# Shaping a nanobody against a DUF493 protein

A binder at this site must cover exposed hydrophobic side chains while accommodating the lysines among them. The surface spans strands, helices and loops, and burying its polar groups costs hydration that new partners must repay.

The target is a DUF493 domain-containing protein from Bacteroidia: MEQEKYNKLRYQLMESFSWPSLYMFKFIIPNSDEKVNAIKALFPSETQFSYKTSKDLKFIGITVKKTMESADAVIDIYIKAQSIEGVMML

The starting binder is a 121-residue nanobody: QVQLVESGGGSVQAGGSLRLSCAASGYTSSTLILAWFRQAPGKGDERVAVINGYFGLTNYADSVKGRFTISQDNAKNTVYLQMNSLKPEDTALYYCASFYEGPDDDWEENWGQGTQVTVSS

Co-folded model of the target and the binder:
Amino acid sequence: MEQEKYNKLRYQLMESFSWPSLYMFKFIIPNSDEKVNAIKALFPSETQFSYKTSKDLKFIGITVKKTMESADAVIDIYIKAQSIEGVMML
Amino acid sequence: QVQLVESGGGSVQAGGSLRLSCAASGYTSSTLILAWFRQAPGKGDERVAVINGYFGLTNYADSVKGRFTISQDNAKNTVYLQMNSLKPEDTALYYCASFYEGPDDDWEENWGQGTQVTVSS
Repeated sequence: MEQEKYNKLRYQLMESFSWPSLYMFKFIIPNSDEKVNAIKALFPSETQFSYKTSKDLKFIGITVKKTMESADAVIDIYIKAQSIEGVMML
Repeated sequence: QVQLVESGGGSVQAGGSLRLSCAASGYTSSTLILAWFRQAPGKGDERVAVINGYFGLTNYADSVKGRFTISQDNAKNTVYLQMNSLKPEDTALYYCASFYEGPDDDWEENWGQGTQVTVSS
């Protein structure tokens, strides 16, 4: 059920990349320390994050470049991120 | 520049349906995200639904799951919000937003002016 929702993404990831591959995650979330920390918790503690705040300060963008082992590893991050209220994934 | 024009708002009785449209123009990237937000009286903005048509991902606020459906046409220039089983608490100004990937860590966001939805009990 959960994996069926992501079948189109899985197909595109398998077609677009040879795994392992460097993958760029870009999240746009409400500007909240709680939500920023929730995103950071999805990644190892040594992960480097880039941040950008929207002009009206309502949103923050978080960019992560990380070598991912497989399409399913990427999808797992997206599944976990979907539980964060207001998250948008570019 | 991205321009967003909403339509389809109006008044309806509780239990009814409405379909909102958001026409997007002026974008140059296939990684465009389109989202519906709403502003109800006395409440903050709520992201209602989002679609990333490139990845085939949608997400909904818990308050509308099972009742609202976001969709995008084949050209990905128009997004729809089908609103079924409407409740008085769905009364709000509904507006669409686009999130367009920029270079590096940047992005662009654009907002429509909104369309009013009023649900009577």

All structures here are modelled, and outcomes reflect computed interface scores rather than measured affinities. Numbering is sequential along each chain. Each mutant is compared with the template, the best design so far, and swaps always refer to the binder.

## 1. D104G and D106T

Q: In CDR3, D104 and D106 hydrogen-bond through their backbones to target K26, and D106 forms a salt bridge with target K52. What follows from D104G with D106T?

A: Predicted binding is unchanged, so the template stays. The salt bridge goes, but T106 still touches K52. Both backbone bonds survive, which may explain the tolerance.

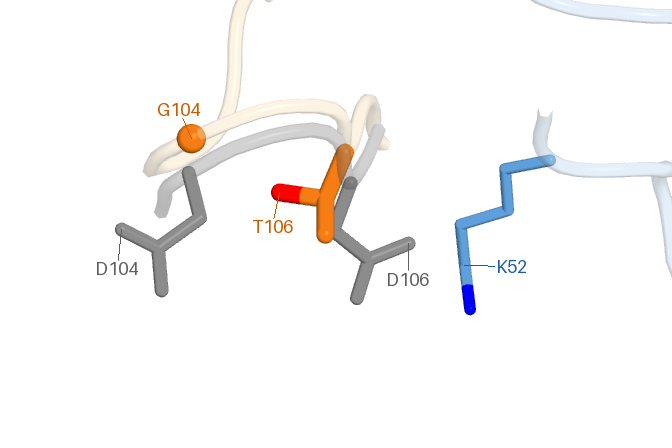
D104G and D106T near target K52, with old side chains gray, new ones orange and target residues blue. Each close-up shows one of several predicted models, with close polar atoms joined by dashes; some don't hold up in repeat predictions, and the text doesn't count them.

## 2. F99L and D106P

Q: F99 in CDR3 rests against target I28 and M88, while D106 engages target K26 and K52. How does F99L with D106P fare?

A: It scores far below the template and cannot be reliably placed on the target. Leucine may underfill the hydrophobic patch, or proline may distort the loop.

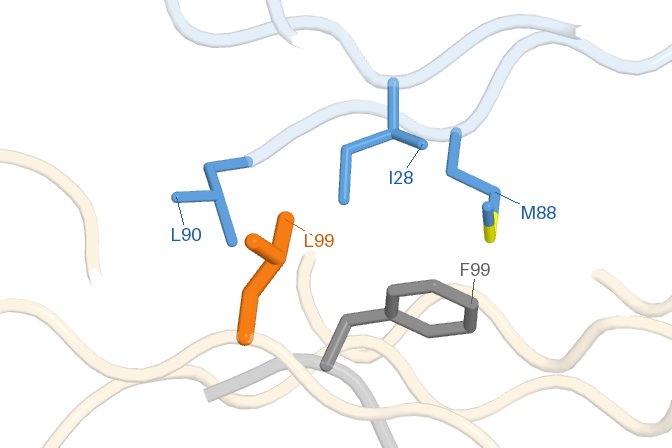
F99L near target I28, M88 and L90.

## 3. E109N

Q: E109 in CDR3 lies near target D56, another negative charge. What does E109N do?

A: Predicted binding is improved, making this the template. N109 only grazes target S54 and F59, while binder W107 gains hydrogen bonds with target K52. Relieved repulsion may let the loop settle.

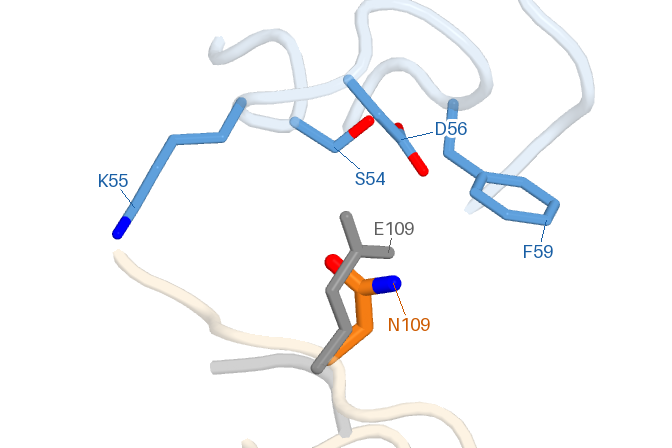
E109N near target S54, K55, D56 and F59.

## 4. T58P and G102R

Q: T58 in CDR2 and G102 in CDR3 make backbone hydrogen bonds to target K5 and K26, respectively. What about T58P with G102R?

A: The mutant scores level with the template, which stays. P58 brushes target Q82, and R102 finds no lasting partner. New bonds from binder N52 and N59 to Q82 may offset losses at K26.

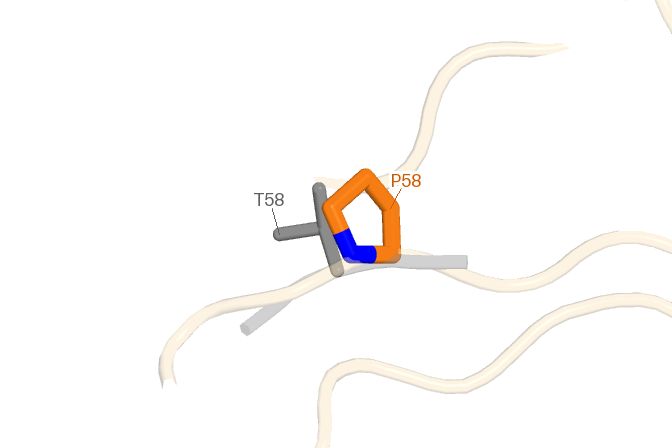
T58P, with no target residue close enough to draw.

## 5. T31L and D104F

Q: T31 in CDR1 skims target L90, and D104 bonds through its backbone to target K26. How does T31L with D104F compare?

A: It is far inferior by the score. L31 has no persistent contact, F104 keeps the backbone bond, and binder W111 loses its bond to target D56. These shifts do not readily explain so large a drop.

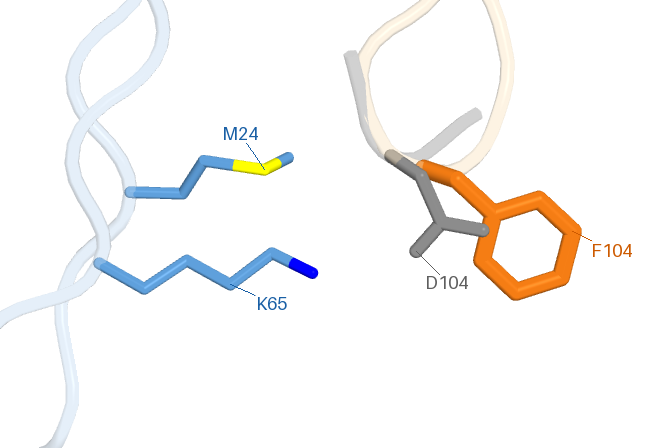
D104F near target M24 and K65.

## 6. I33V and E101S

Q: I33 in CDR1 touches target M88 and L90, and E101 in CDR3 forms a salt bridge with target K26. What comes of I33V with E101S?

A: This mutant is expected to be a stronger binder and becomes the template. V33 keeps only L90, while S101 hydrogen-bonds to K26 and meets L90. Smaller side chains may fit better here, though either swap could be responsible.

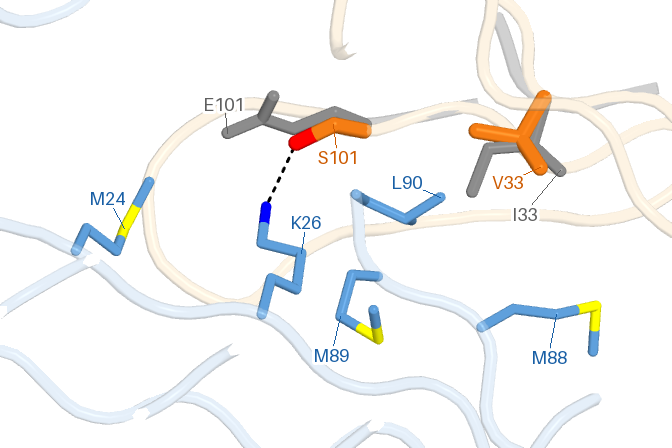
I33V and E101S near target K26, M88 and L90.

## 7. Y100F and N109E

Q: In CDR3, Y100 grazes target L90, and N109 grazes target S54, D56 and F59. What do Y100F and N109E do together?

A: The score holds about level, and the template stays. F100 remains marginal, and E109 again approaches D56. The repulsion therefore seems context-dependent, or Y100F offsets it.

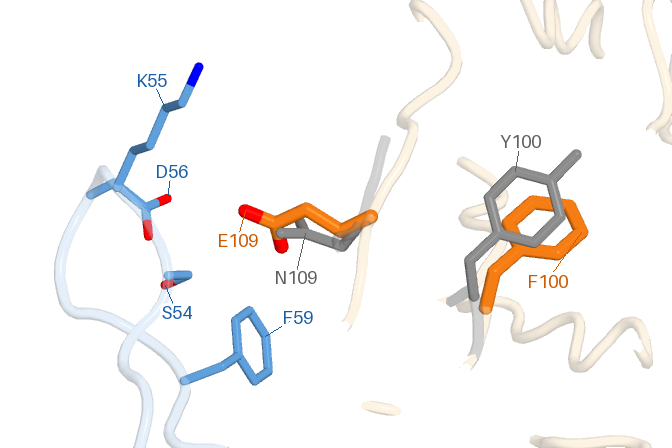
Y100F and N109E, with target S54, K55, D56 and F59.

## 8. F55W

Q: F55 in CDR2 nestles against target L9, Y78, M89 and L90. How does F55W fare?

A: Predicted binding is essentially unchanged, so F55 stays. W55 contacts target L9 and Q12 and makes a backbone hydrogen bond with L9, perhaps compensating for the lost packing.

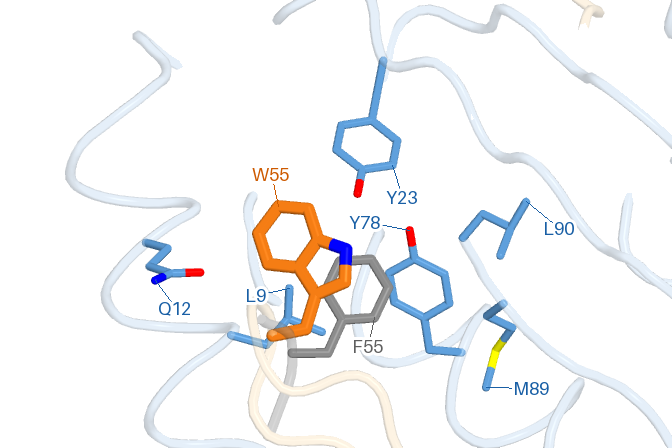
F55W near target L9, Q12, Y78, M89 and L90.

## 9. G53E and F99E

Q: G53 in CDR2 bonds through its backbone to target K8, and F99 covers target I28, F59 and M88. What follows from G53E with F99E?

A: Predicted binding is sharply reduced, with no dependable docked arrangement. Placing a charge against that hydrophobic patch is a likely cause, although G53E may contribute.

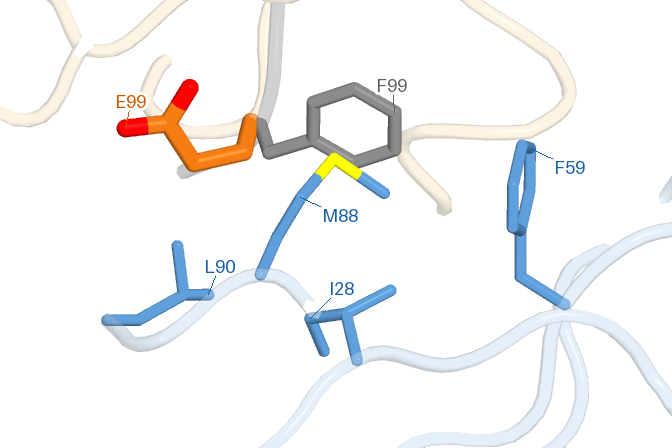
F99E laid onto the template's pose, near target I28, F59, M88 and L90.

## 10. G53R and Y54R

Q: In CDR2, G53 and Y54 make backbone hydrogen bonds to target K8 and Q12, respectively. What happens with G53R and Y54R?

A: The mutant is superior by the score and becomes the template. R53 has no stable partner, but R54 hydrogen-bonds to target Y23 and the backbone of L90, and lies against L90. Arginine's reach plausibly suits this end of the target chain, though neither swap is tested alone.

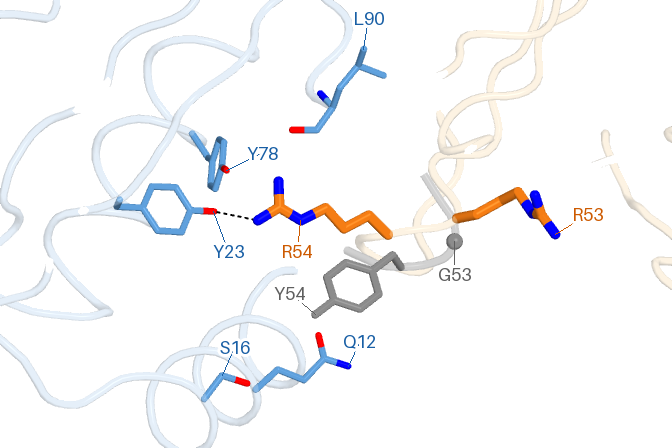
G53R and Y54R near target Q12, Y23, Y78 and L90.

## 11. S101E

Q: S101 hydrogen-bonds to target K26 and touches target L90. What does S101E do?

A: It scores below the template. E101 merely brushes target M24, K26 and L90, without regaining its salt bridge. Here a short hydroxyl apparently fits better than a long acid.

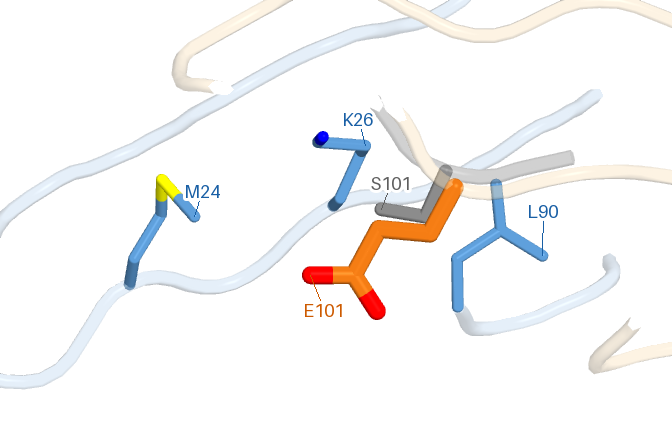
S101E near target M24, K26 and L90.

## 12. F55Y and D104G

Q: F55 contacts target L9, Y78 and M89, while D104 now adds a salt bridge with target K65 to its K26 backbone bond. How does F55Y with D104G compare?

A: It is expected to be a weaker binder. Y55 shifts to target L9 and Q12, G104 keeps only the backbone bond, and binder R54 loses its hydrogen bonds. Any of these changes could matter.

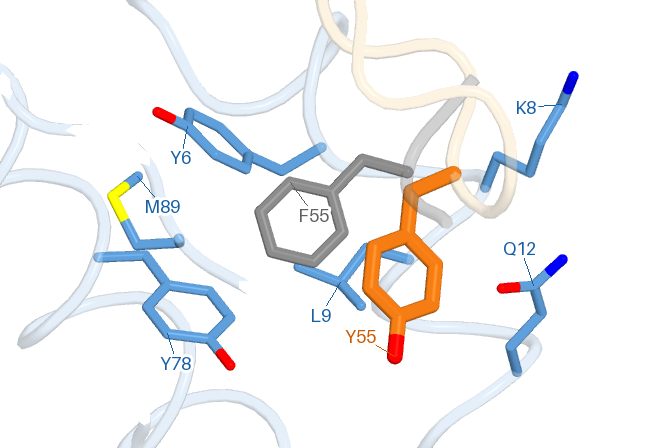
F55Y near target L9, Q12, Y78 and M89.

## 13. N59E and D105A

Q: N59 in CDR2 skims target Q82, and D105 in CDR3 lies against target S50 and T63. What about N59E with D105A?

A: Predicted binding stays much the same, and neither swap is kept. E59 remains peripheral and A105 still touches T63, suggesting that neither original side chain is essential.

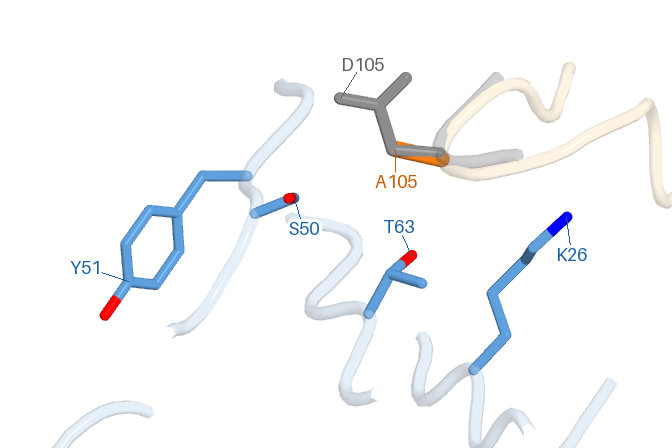
D105A near target K26, S50, Y51 and T63.

## 14. R54L and F55Y

Q: R54 engages target Y23 and L90, and F55 meets target L9, Y78 and M89. What comes of R54L with F55Y?

A: The pair is inferior by the score. L54 only grazes target K8 and Q12, and Y55 sits against L9 and Q12. Leucine cannot replace arginine's side-chain hydrogen bonds, but F55Y could also account for the drop.

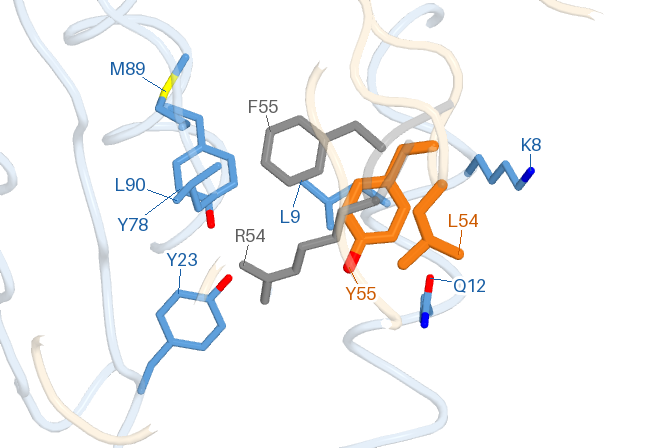
R54L and F55Y near target L9, Q12, Y23 and L90.

## 15. L57N and W107F

Q: L57 in CDR2 rests on target K5 and Y6. W107 in CDR3 spans target I28, K52, S54, F59 and G61, hydrogen-bonding with K52. How does L57N with W107F fare?

A: It scores far below the template. N57 scarcely reaches target Y6 and Q82, while F107 keeps the packing but loses the K52 bonds. Both losses may contribute.

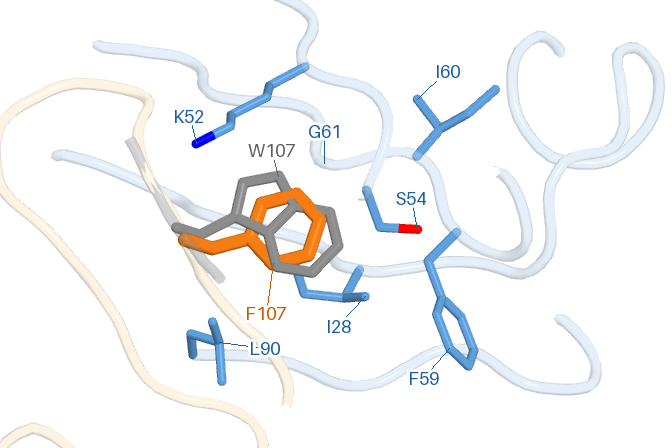
W107F near target I28, K52, S54, F59 and G61.

## 16. F55Y

Q: F55 sits against target L9, Y78 and M89. What does F55Y do alone?

A: Predicted binding is reduced. Y55 retains only L9, and binder R54 loses its bond to target Y23. Since tryptophan is tolerated in an earlier template, the hydroxyl may matter more than bulk. This swap could suffice to explain mutants 12 and 14.

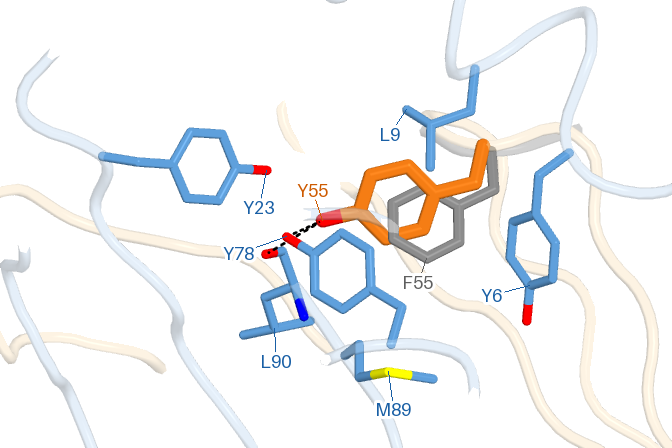
F55Y near target L9, Y23, Y78 and M89.

## 17. L57I

Q: L57 touches target K5 and Y6. How does L57I compare?

A: It ties with the template, which stays. I57 keeps the same partners, suggesting that either branched hydrocarbon suits this helix surface.

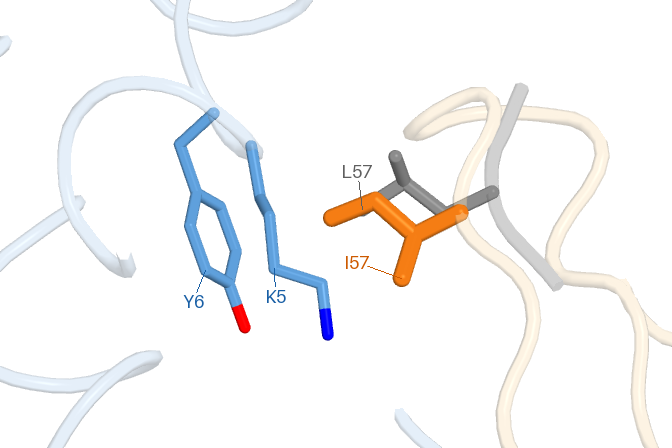
L57I near target K5 and Y6.

## What this target wants

The best design is mutant 10, which carries I33V, G53R, Y54R, E101S and E109N and scores far above the start: QVQLVESGGGSVQAGGSLRLSCAASGYTSSTLVLAWFRQAPGKGDERVAVINRRFGLTNYADSVKGRFTISQDNAKNTVYLQMNSLKPEDTALYYCASFYSGPDDDWENNWGQGTQVTVSS

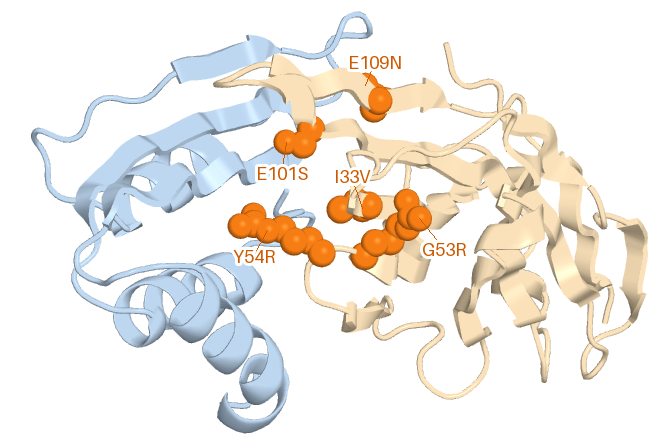
The final complex, target pale blue and binder pale orange, with side chains that differ from the start as orange spheres.

The predictions favor hydrophobic cover from binder F99 over target I28, F59 and M88, with W107 alongside hydrogen-bonding to target K52. Mutants altering either aromatic score far lower, though each carries a second swap. At the target's helices, the models favor phenylalanine or possibly tryptophan at binder position 55, and leucine or isoleucine at 57.

The favored polar groups are a long hydrogen-bond donor at binder 54, reaching target Y23 and L90, and a small serine at 101, beside target K26. CDR3 backbone bonds also hold K26, while the acids at 104 to 106 appear more negotiable. A neutral residue at 109 helps in at least one context.

The predictions most directly disfavor tyrosine at 55 and glutamate at 101. Paired swaps also argue for caution with charge at 99, a polar residue at 57, proline at 106, and bulky hydrophobes at 31 and 104.